# Recognition of an ABM domain by an antibody Fv

The target was an ABM domain-containing protein, possibly represented here by just one of its domains. The site was a largely helical surface with adjoining loops, where acidic side chains lay among polar and hydrophobic ones.

Target sequence: MTISVIANIKAKSDQKETLEALLKSVIEPTLQEEGCLKYELYISENDSSRYFFLEEWRSREDLNIHLASDYIQSLFGNIQSLIESSDIVEIKKI

Starting Fv: VH: EVQLQQSGAELVRAGSSVKMSCKASGYTFTDHRMNWVKQRPGQGLEWIGYIRPYNDNTKYNEKFKGKTTLTVDKSSSTAYMQLRSLTSEDSAVYFCARLPYETYSGHLDYWGQGTTLTVSS VL: DIQMTQTTSSLSASLGDRVTISCRASQDIIKFLNWYQQKPDGTVSLLIYYASKLQSGVPSRFSGSGSGTDYSLTISNLEQEDIATYFCQQGYSLPWTFGGGTKLEIK

This is the structural model for those sequences.
Amino acid sequence: MTISVIANIKAKSDQKETLEALLKSVIEPTLQEEGCLKYELYISENDSSRYFFLEEWRSREDLNIHLASDYIQSLFGNIQSLIESSDIVEIKKI
Amino acid sequence: EVQLQQSGAELVRAGSSVKMSCKASGYTFTDHRMNWVKQRPGQGLEWIGYIRPYNDNTKYNEKFKGKTTLTVDKSSSTAYMQLRSLTSEDSAVYFCARLPYETYSGHLDYWGQGTTLTVSS
Amino acid sequence: DIQMTQTTSSLSASLGDRVTISCRASQDIIKFLNWYQQKPDGTVSLLIYYASKLQSGVPSRFSGSGSGTDYSLTISNLEQEDIATYFCQQGYSLPWTFGGGTKLEIK
Repeated sequence: MTISVIANIKAKSDQKETLEALLKSVIEPTLQEEGCLKYELYISENDSSRYFFLEEWRSREDLNIHLASDYIQSLFGNIQSLIESSDIVEIKKI
Repeated sequence: EVQLQQSGAELVRAGSSVKMSCKASGYTFTDHRMNWVKQRPGQGLEWIGYIRPYNDNTKYNEKFKGKTTLTVDKSSSTAYMQLRSLTSEDSAVYFCARLPYETYSGHLDYWGQGTTLTVSS
Repeated sequence: DIQMTQTTSSLSASLGDRVTISCRASQDIIKFLNWYQQKPDGTVSLLIYYASKLQSGVPSRFSGSGSGTDYSLTISNLEQEDIATYFCQQGYSLPWTFGGGTKLEIK
């Protein structure tokens, strides 16, 4: 029913501040989406260039609305040159 | 067609309370947050708050906490706003307005016609 | 709270003119900027959302642009029915806030 997501995003070494600002900028509007149950940004204690989103969505449809939104598509486009890697996984509680 | 039909004008005394209504039609009432907006004469628009009809969750602008209570009746697809302890500062036109479900940018896509409240001393 | 400023409170133009109404946010709102029209009879309708997206049923002579803190609404080929007050609003963070409005008149 609910969809849990972990996004693991690694900044290029000289792009941390720019990436972090962009990632932070989408938190408020995401939390206002009808289907958003959790949306939290973390930085790794082991790698100060590595960021994690911990997300929970009410449904598959609600997650798809978020991912297709203009502001998230814009975020994806804007961060491409700033990141070394990204890994976005859906997870399930066992 | 989406329509929001608001209750008629109110003339009330200072210190009393008033409850106005917004009846929705043309969409699934429980899918969309209902917002309320205040407009005083010669003044801009102020967002009061919203309510989620499916679970009664509310968010209020801090300026209106304590002044307002938002409720819904799902069976009649009607949203209500109660204002308490009325003063002349509460004299205004009050709008209900719908928040869209699928495209989110914090915009209010359909508005009621407004309810005029006049508070007399 | 994010402050929304429309420095022009009233504007006069002729039929057929191109009119631009400006709006400034006190911080970056990443295109979470919406425009509303309030007719003289008091009715309010959405024109533009997300800075530039046209609401269904709104004539194409209305357009929006901007990013960051600076946004504008443009009305091309002004018509009599465009006599109204125009409000911008940020949808970025609660509380949502409105500009003071720009009243458009035909001279």

All structures and binding effects described here were computed and would need experiments to confirm them. Residues are numbered sequentially along each chain, not by an antibody convention.

In the starting complex, heavy-chain R33 and R52 formed salt bridges with target E34, and CDR-H3 reached target Q32, E33, E34, R58 and I65. The light chain covered target S25, P29, Q32, D70 and Y71. Each variant was compared with the parent sequence, the best design up to that point.

## Heavy-chain Y54R and Y104H

Heavy-chain Y54, in CDR-H2, grazed target E34 and R58, while Y104, in CDR-H3, packed against target Q32 and E33. The short version for Y54R with Y104H: likely no change in binding, so the parent sequence stayed.

R54 formed a salt bridge with target E34 but approached the like charge of R58, and H104 rested on target E33, I65, S69 and Y71. Heavy-chain R33 lost its own bridge to E34, so gains and losses may have cancelled.

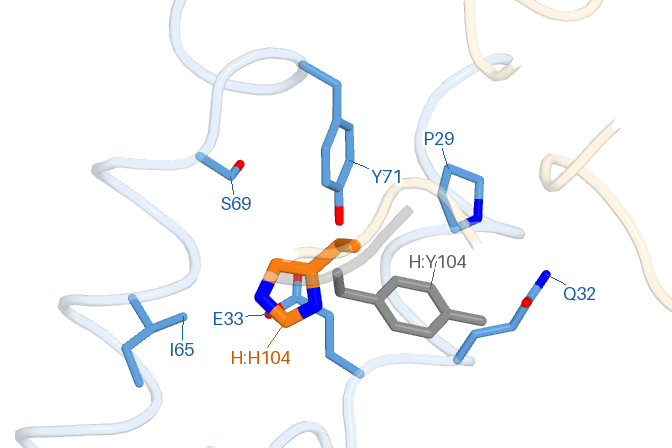
Heavy-chain Y104H, with the old side chain gray, the new one orange, and target residues including Q32, E33, I65 and Y71 blue. These views use one predicted model apiece and draw its polar contacts as dashes; some don't hold up in repeat predictions, and the text doesn't count them.

## Heavy-chain E102R and light-chain I30N

Heavy-chain E102, in CDR-H3, packed on target I65 close to the like charge of E61. Light-chain I30, in CDR-L1, brushed target S25 and V26. Put simply, E102R with I30N was predicted to make the binder stick more tightly, and this variant became the parent sequence.

R102 kept the I65 contact, formed a salt bridge with target D62 and hydrogen-bonded through its backbone to E34, though it lay near R58. Heavy-chain Y104 and light-chain Y50 gained hydrogen bonds to target D70 and Y71, respectively, while N30 only skimmed Y71. Reversing a charge beside two carboxylates was a plausible cause, but the mutations were not separated.

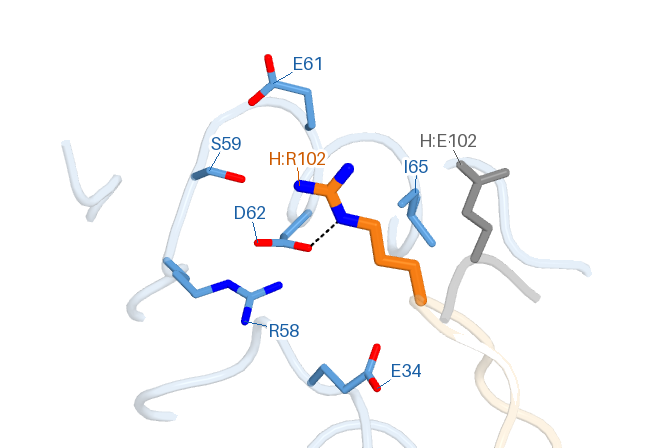
Heavy-chain E102R beside target E34, R58, E61, D62 and I65.

## Heavy-chain Y104K

Heavy-chain Y104 now packed on target E33, S69 and Y71 and hydrogen-bonded to the side chain and backbone of D70. In the presence of Y104K, predicted binding appeared greatly diminished.

No reliable pose emerged. Lysine might have complemented the nearby acids, but a broad ring probably mattered more, consistent with the apparent tolerance of histidine earlier.

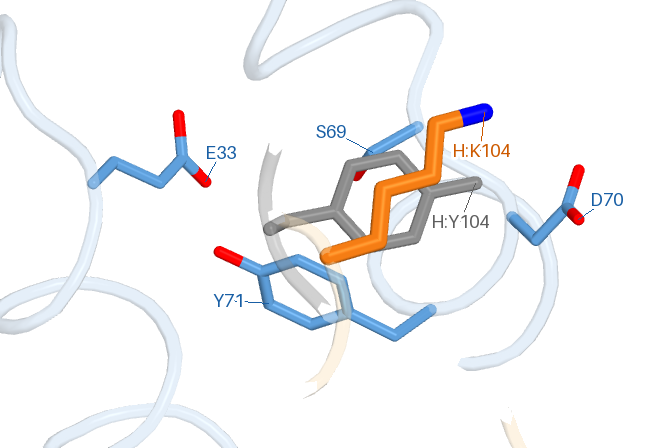
Heavy-chain Y104K beside target E33, S69, D70 and Y71.

## Heavy-chain R33Y and P100A

Heavy-chain R33, in CDR-H1, bridged to target E34 and hydrogen-bonded to the Q32 backbone. P100, in CDR-H3, made only glancing contact with target E34. With R33Y and P100A present, the binder's hold was expected to loosen sharply.

The variant could not be placed with confidence. Tyrosine removed a charge partner for E34 and alanine removed a backbone constraint, and either could have been responsible.

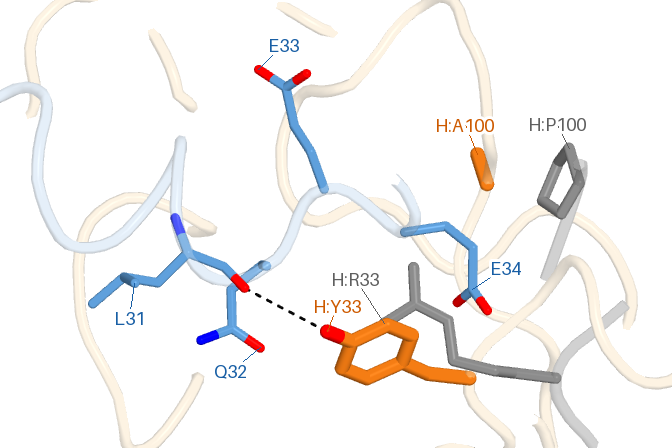
Heavy-chain R33Y and P100A near target Q32, E33 and E34.

## Heavy-chain Y101R

Heavy-chain Y101, in CDR-H3, lay against target E34 and hydrogen-bonded to R58. Introducing Y101R brought a steep decline in predicted binding.

The pose was left uncertain. Tyrosine can sit between opposite charges, whereas arginine may have been repelled by target R58, near an E34 already paired with two binder arginines.

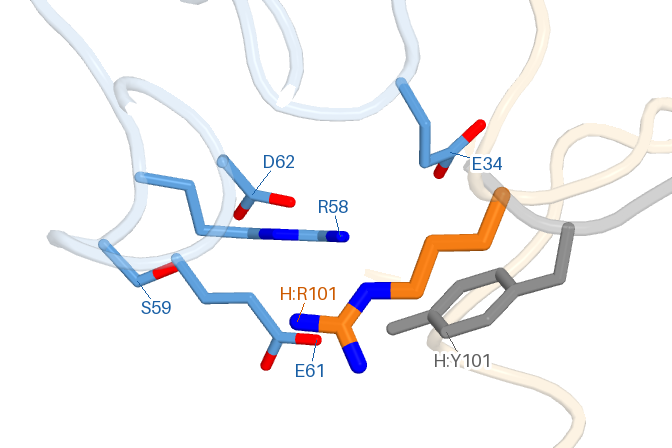
Heavy-chain Y101R near target E34, R58 and D62.

## Heavy-chain R102Y

Heavy-chain R102 bridged to target D62, packed on I65 and made a backbone hydrogen bond to E34. Modeling suggested that, upon R102Y, the binder lost much of its affinity.

Y102 retained only the I65 packing, and the hydrogen bonds from heavy-chain Y104 and light-chain Y50 to the target backbone disappeared. With glutamate and tyrosine both in weaker-predicted designs, this position seemed to favor positive charge as well as bulk.

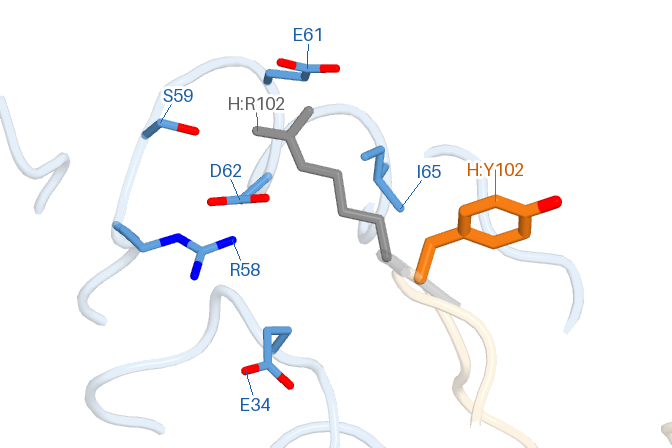
Heavy-chain R102Y beside target E61, D62 and I65.

## Heavy-chain T103N

Heavy-chain T103, in CDR-H3, lightly touched target E33 and E34. For T103N, the short version was that binding was likely unchanged, and the mutation was not kept.

N103 hydrogen-bonded to the target D70 backbone, and the nearby tyrosines gained packing, but heavy-chain R102 lost its bonds to target E34 and D62. The loop apparently traded one set of contacts for another.

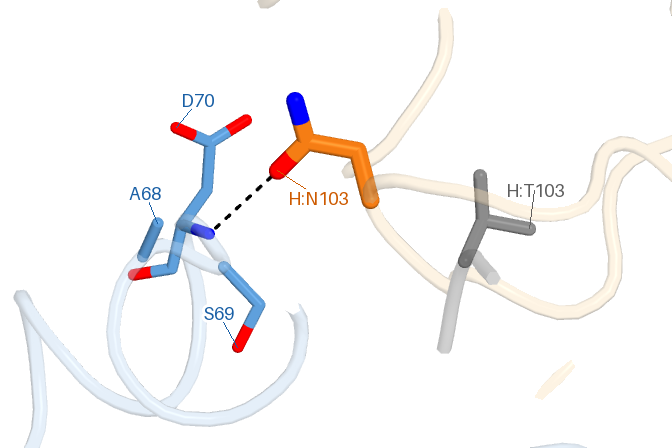
Heavy-chain T103N near target A68, S69 and D70, with the old binder laid onto the new pose.

## Light-chain Y50L and L94D

Light-chain Y50, in CDR-L2, packed on target D70 and Y71 and hydrogen-bonded to the Y71 backbone. L94, in CDR-L3, rested on target Q32. Simply put, Y50L with L94D was predicted to make the binder stick far less tightly.

No dependable pose was found. Leucine lacked the ring and hydroxyl, while aspartate brought negative charge toward an acidic surface; their separate costs were unknown.

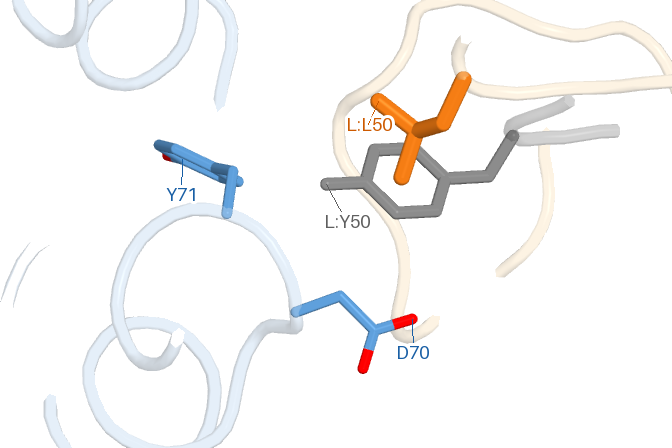
Light-chain Y50L beside target D70 and Y71.

## Heavy-chain P100S

Heavy-chain P100 sat at the fringe of target E34. With P100S, modeled binding appeared much diminished.

S100 made no lasting target contact, and heavy-chain R102 lost its bonds to target E34 and D62. Since T103N had shed those bonds without penalty, the contacts alone did not explain the drop. Proline may have held CDR-H3 in shape.

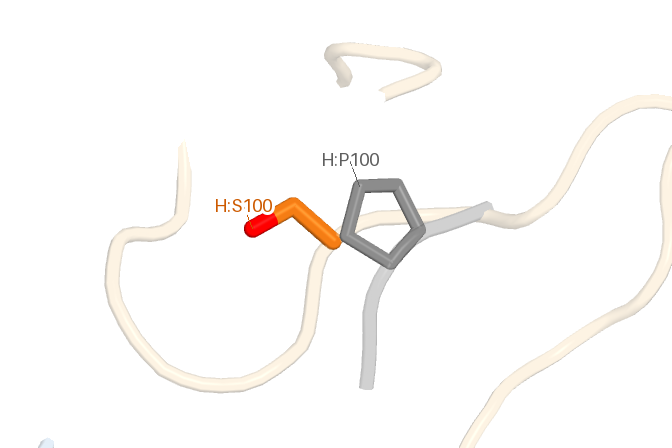
Heavy-chain P100S, with no target residue close enough to draw.

## Heavy-chain Y54R

Heavy-chain Y54 had no persistent target contact in the current parent sequence. Provided Y54R was present, the binder's hold was expected to tighten, and this variant became the parent sequence.

R54 made no persistent contact either, and heavy-chain R102 lost its backbone hydrogen bond to target E34, so the contacts did not account for the gain. Longer-range attraction to the acidic target was one possibility. The earlier neutral result with Y54R had involved a different parent sequence and a second mutation.

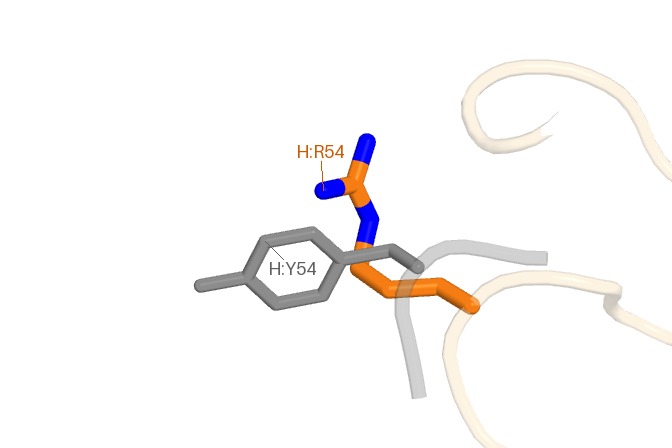
Heavy-chain Y54R, with no target residue within drawing range.

## Light-chain Y50K

Light-chain Y50 still covered target D70 and Y71 and bonded to the Y71 backbone. Introducing Y50K gave a large decline in computed binding.

The variant had no trustworthy pose. Light-chain K53 already paired with target D70, so another lysine probably offered little in exchange for aromatic packing.

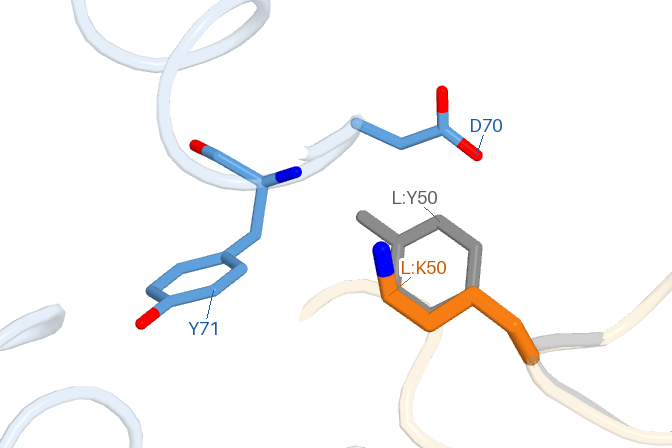
Light-chain Y50K beside target D70 and Y71, with the variant laid onto the earlier design's pose.

## Heavy-chain Y101R and light-chain Y92A

Heavy-chain Y101 spanned target E34 and R58. Light-chain Y92, in CDR-L3, packed on target S25 and P29 and hydrogen-bonded to the S25 backbone. Modeling suggested that, upon Y101R and Y92A, the binder lost considerable affinity.

No convincing pose remained. Y101R had been damaging alone, so this variant said little about Y92A.

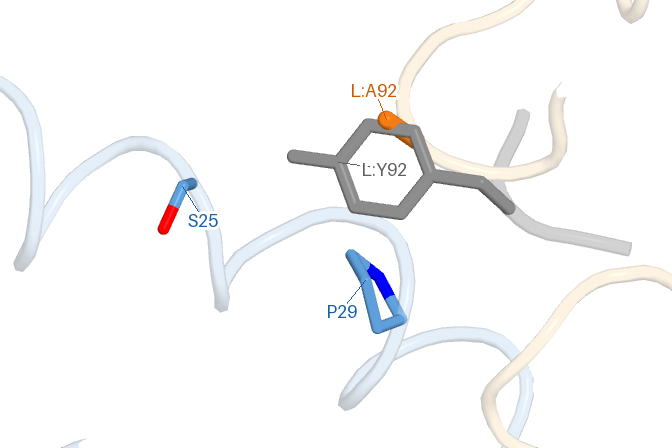
Light-chain Y92A beside target S25 and P29.

## Light-chain Y92A

Here the only change was to light-chain Y92, the ring lying over target S25 and P29. The short version for Y92A: likely much worse binding.

A92 scarcely reached target E28 and P29. Despite new hydrogen bonds elsewhere, those from heavy-chain Y104 and light-chain Y50 to the target backbone were lost, suggesting that the tyrosine helped seat the whole Fv.

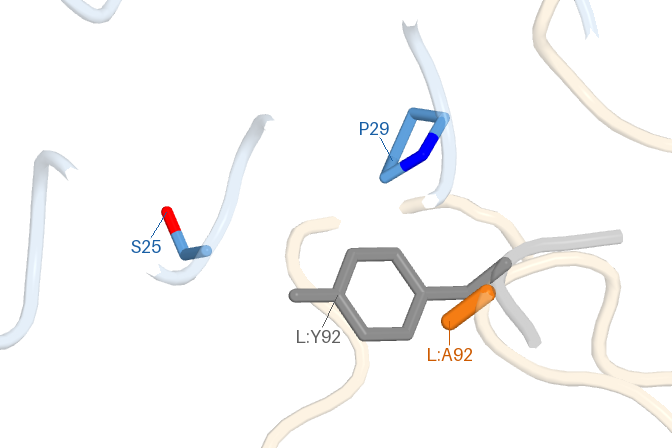
Light-chain Y92A, as a single mutation, near target S25 and P29.

## Light-chain F32Y

Light-chain F32, in CDR-L1, packed against target P29 and Y71. Put simply, F32Y was predicted to make the binder stick much less tightly.

The pose could not be established. The only addition was a hydroxyl, which may have been crowded or buried without a partner in this hydrophobic contact.

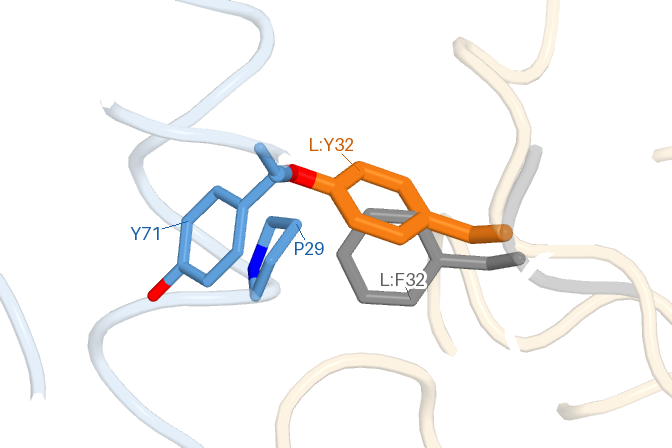
Light-chain F32Y beside target P29 and Y71.

## Heavy-chain Y101R and L108F

Heavy-chain Y101 contacted target E34 and R58, whereas L108, also in CDR-H3, had no regular contact. In the presence of Y101R and L108F, predicted binding appeared strongly diminished.

Neither new side chain engaged the target consistently, and light-chain Y50 lost its hydrogen bond to target Y71. Y101R was probably enough to explain this, leaving the effect of L108F unresolved.

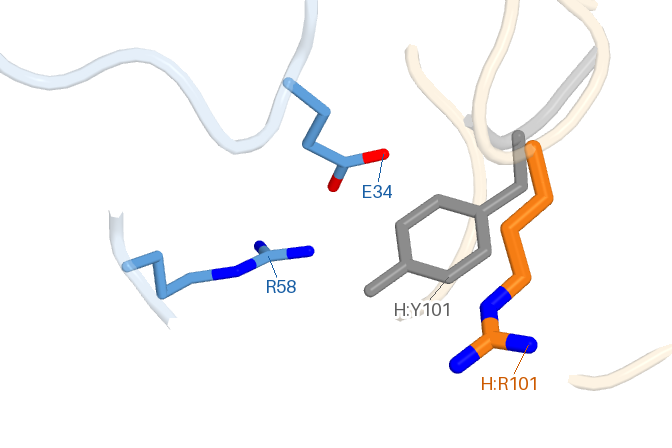
Heavy-chain Y101R near target E34 and R58.

## Heavy-chain L99A and light-chain Y92G

Heavy-chain L99, in CDR-H3, grazed target E34, and light-chain Y92 covered target S25 and P29. With L99A and Y92G present, the hold was expected to loosen greatly.

Neither replacement kept a stable contact, and the hydrogen bonds to the backbone of target D70 and Y71 again vanished. The resemblance to Y92A pointed to the missing ring, although L99A may have contributed.

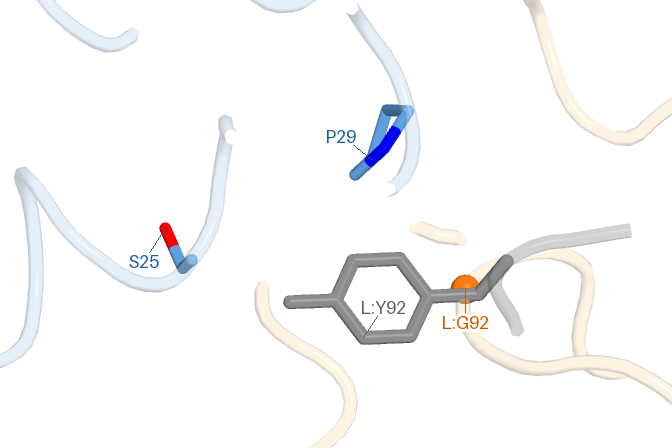
Light-chain Y92G near target S25 and P29.

## The resulting design

The best design carried heavy-chain Y54R and E102R and light-chain I30N. It was predicted to bind far better than the starting Fv, with a confidently modeled interface in which heavy-chain R102 bridged to both target E61 and D62.

Resulting Fv: VH: EVQLQQSGAELVRAGSSVKMSCKASGYTFTDHRMNWVKQRPGQGLEWIGYIRPRNDNTKYNEKFKGKTTLTVDKSSSTAYMQLRSLTSEDSAVYFCARLPYRTYSGHLDYWGQGTTLTVSS VL: DIQMTQTTSSLSASLGDRVTISCRASQDINKFLNWYQQKPDGTVSLLIYYASKLQSGVPSRFSGSGSGTDYSLTISNLEQEDIATYFCQQGYSLPWTFGGGTKLEIK

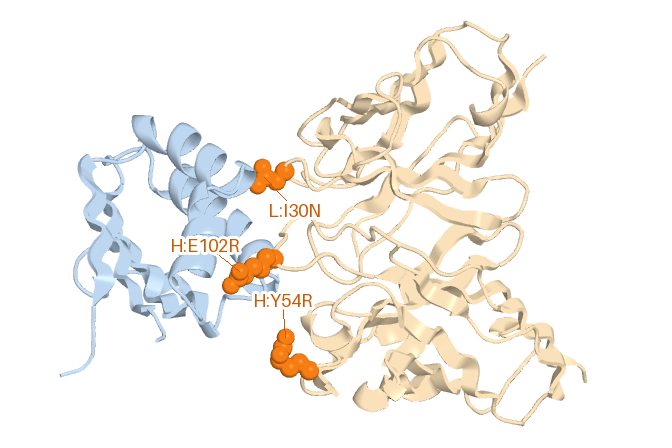
The whole complex, with the target pale blue, the binder pale orange and the side chains that differ from the start as orange spheres.

## What the target wanted from a binder

The predictions favored positive charge in particular places: arginine at heavy-chain 102, facing target E61 and D62, and at heavy-chain 54, for less clear reasons. Heavy-chain R33 and R52 paired with target E34, and light-chain K53 with D70, though none was tested alone.

Aromatic rings carried much of the remaining interface: heavy-chain Y101 at target E34 and R58, heavy-chain Y104 and light-chain Y50 around target D70 and Y71, light-chain Y92 over target S25 and P29, and light-chain F32 against target P29 and Y71. The predictions argued against trading the first three for basic residues, shrinking Y92, adding a hydroxyl to F32, or replacing heavy-chain P100. On this acidic surface, they favored adding charge while leaving the contacting rings and the loop's proline in place.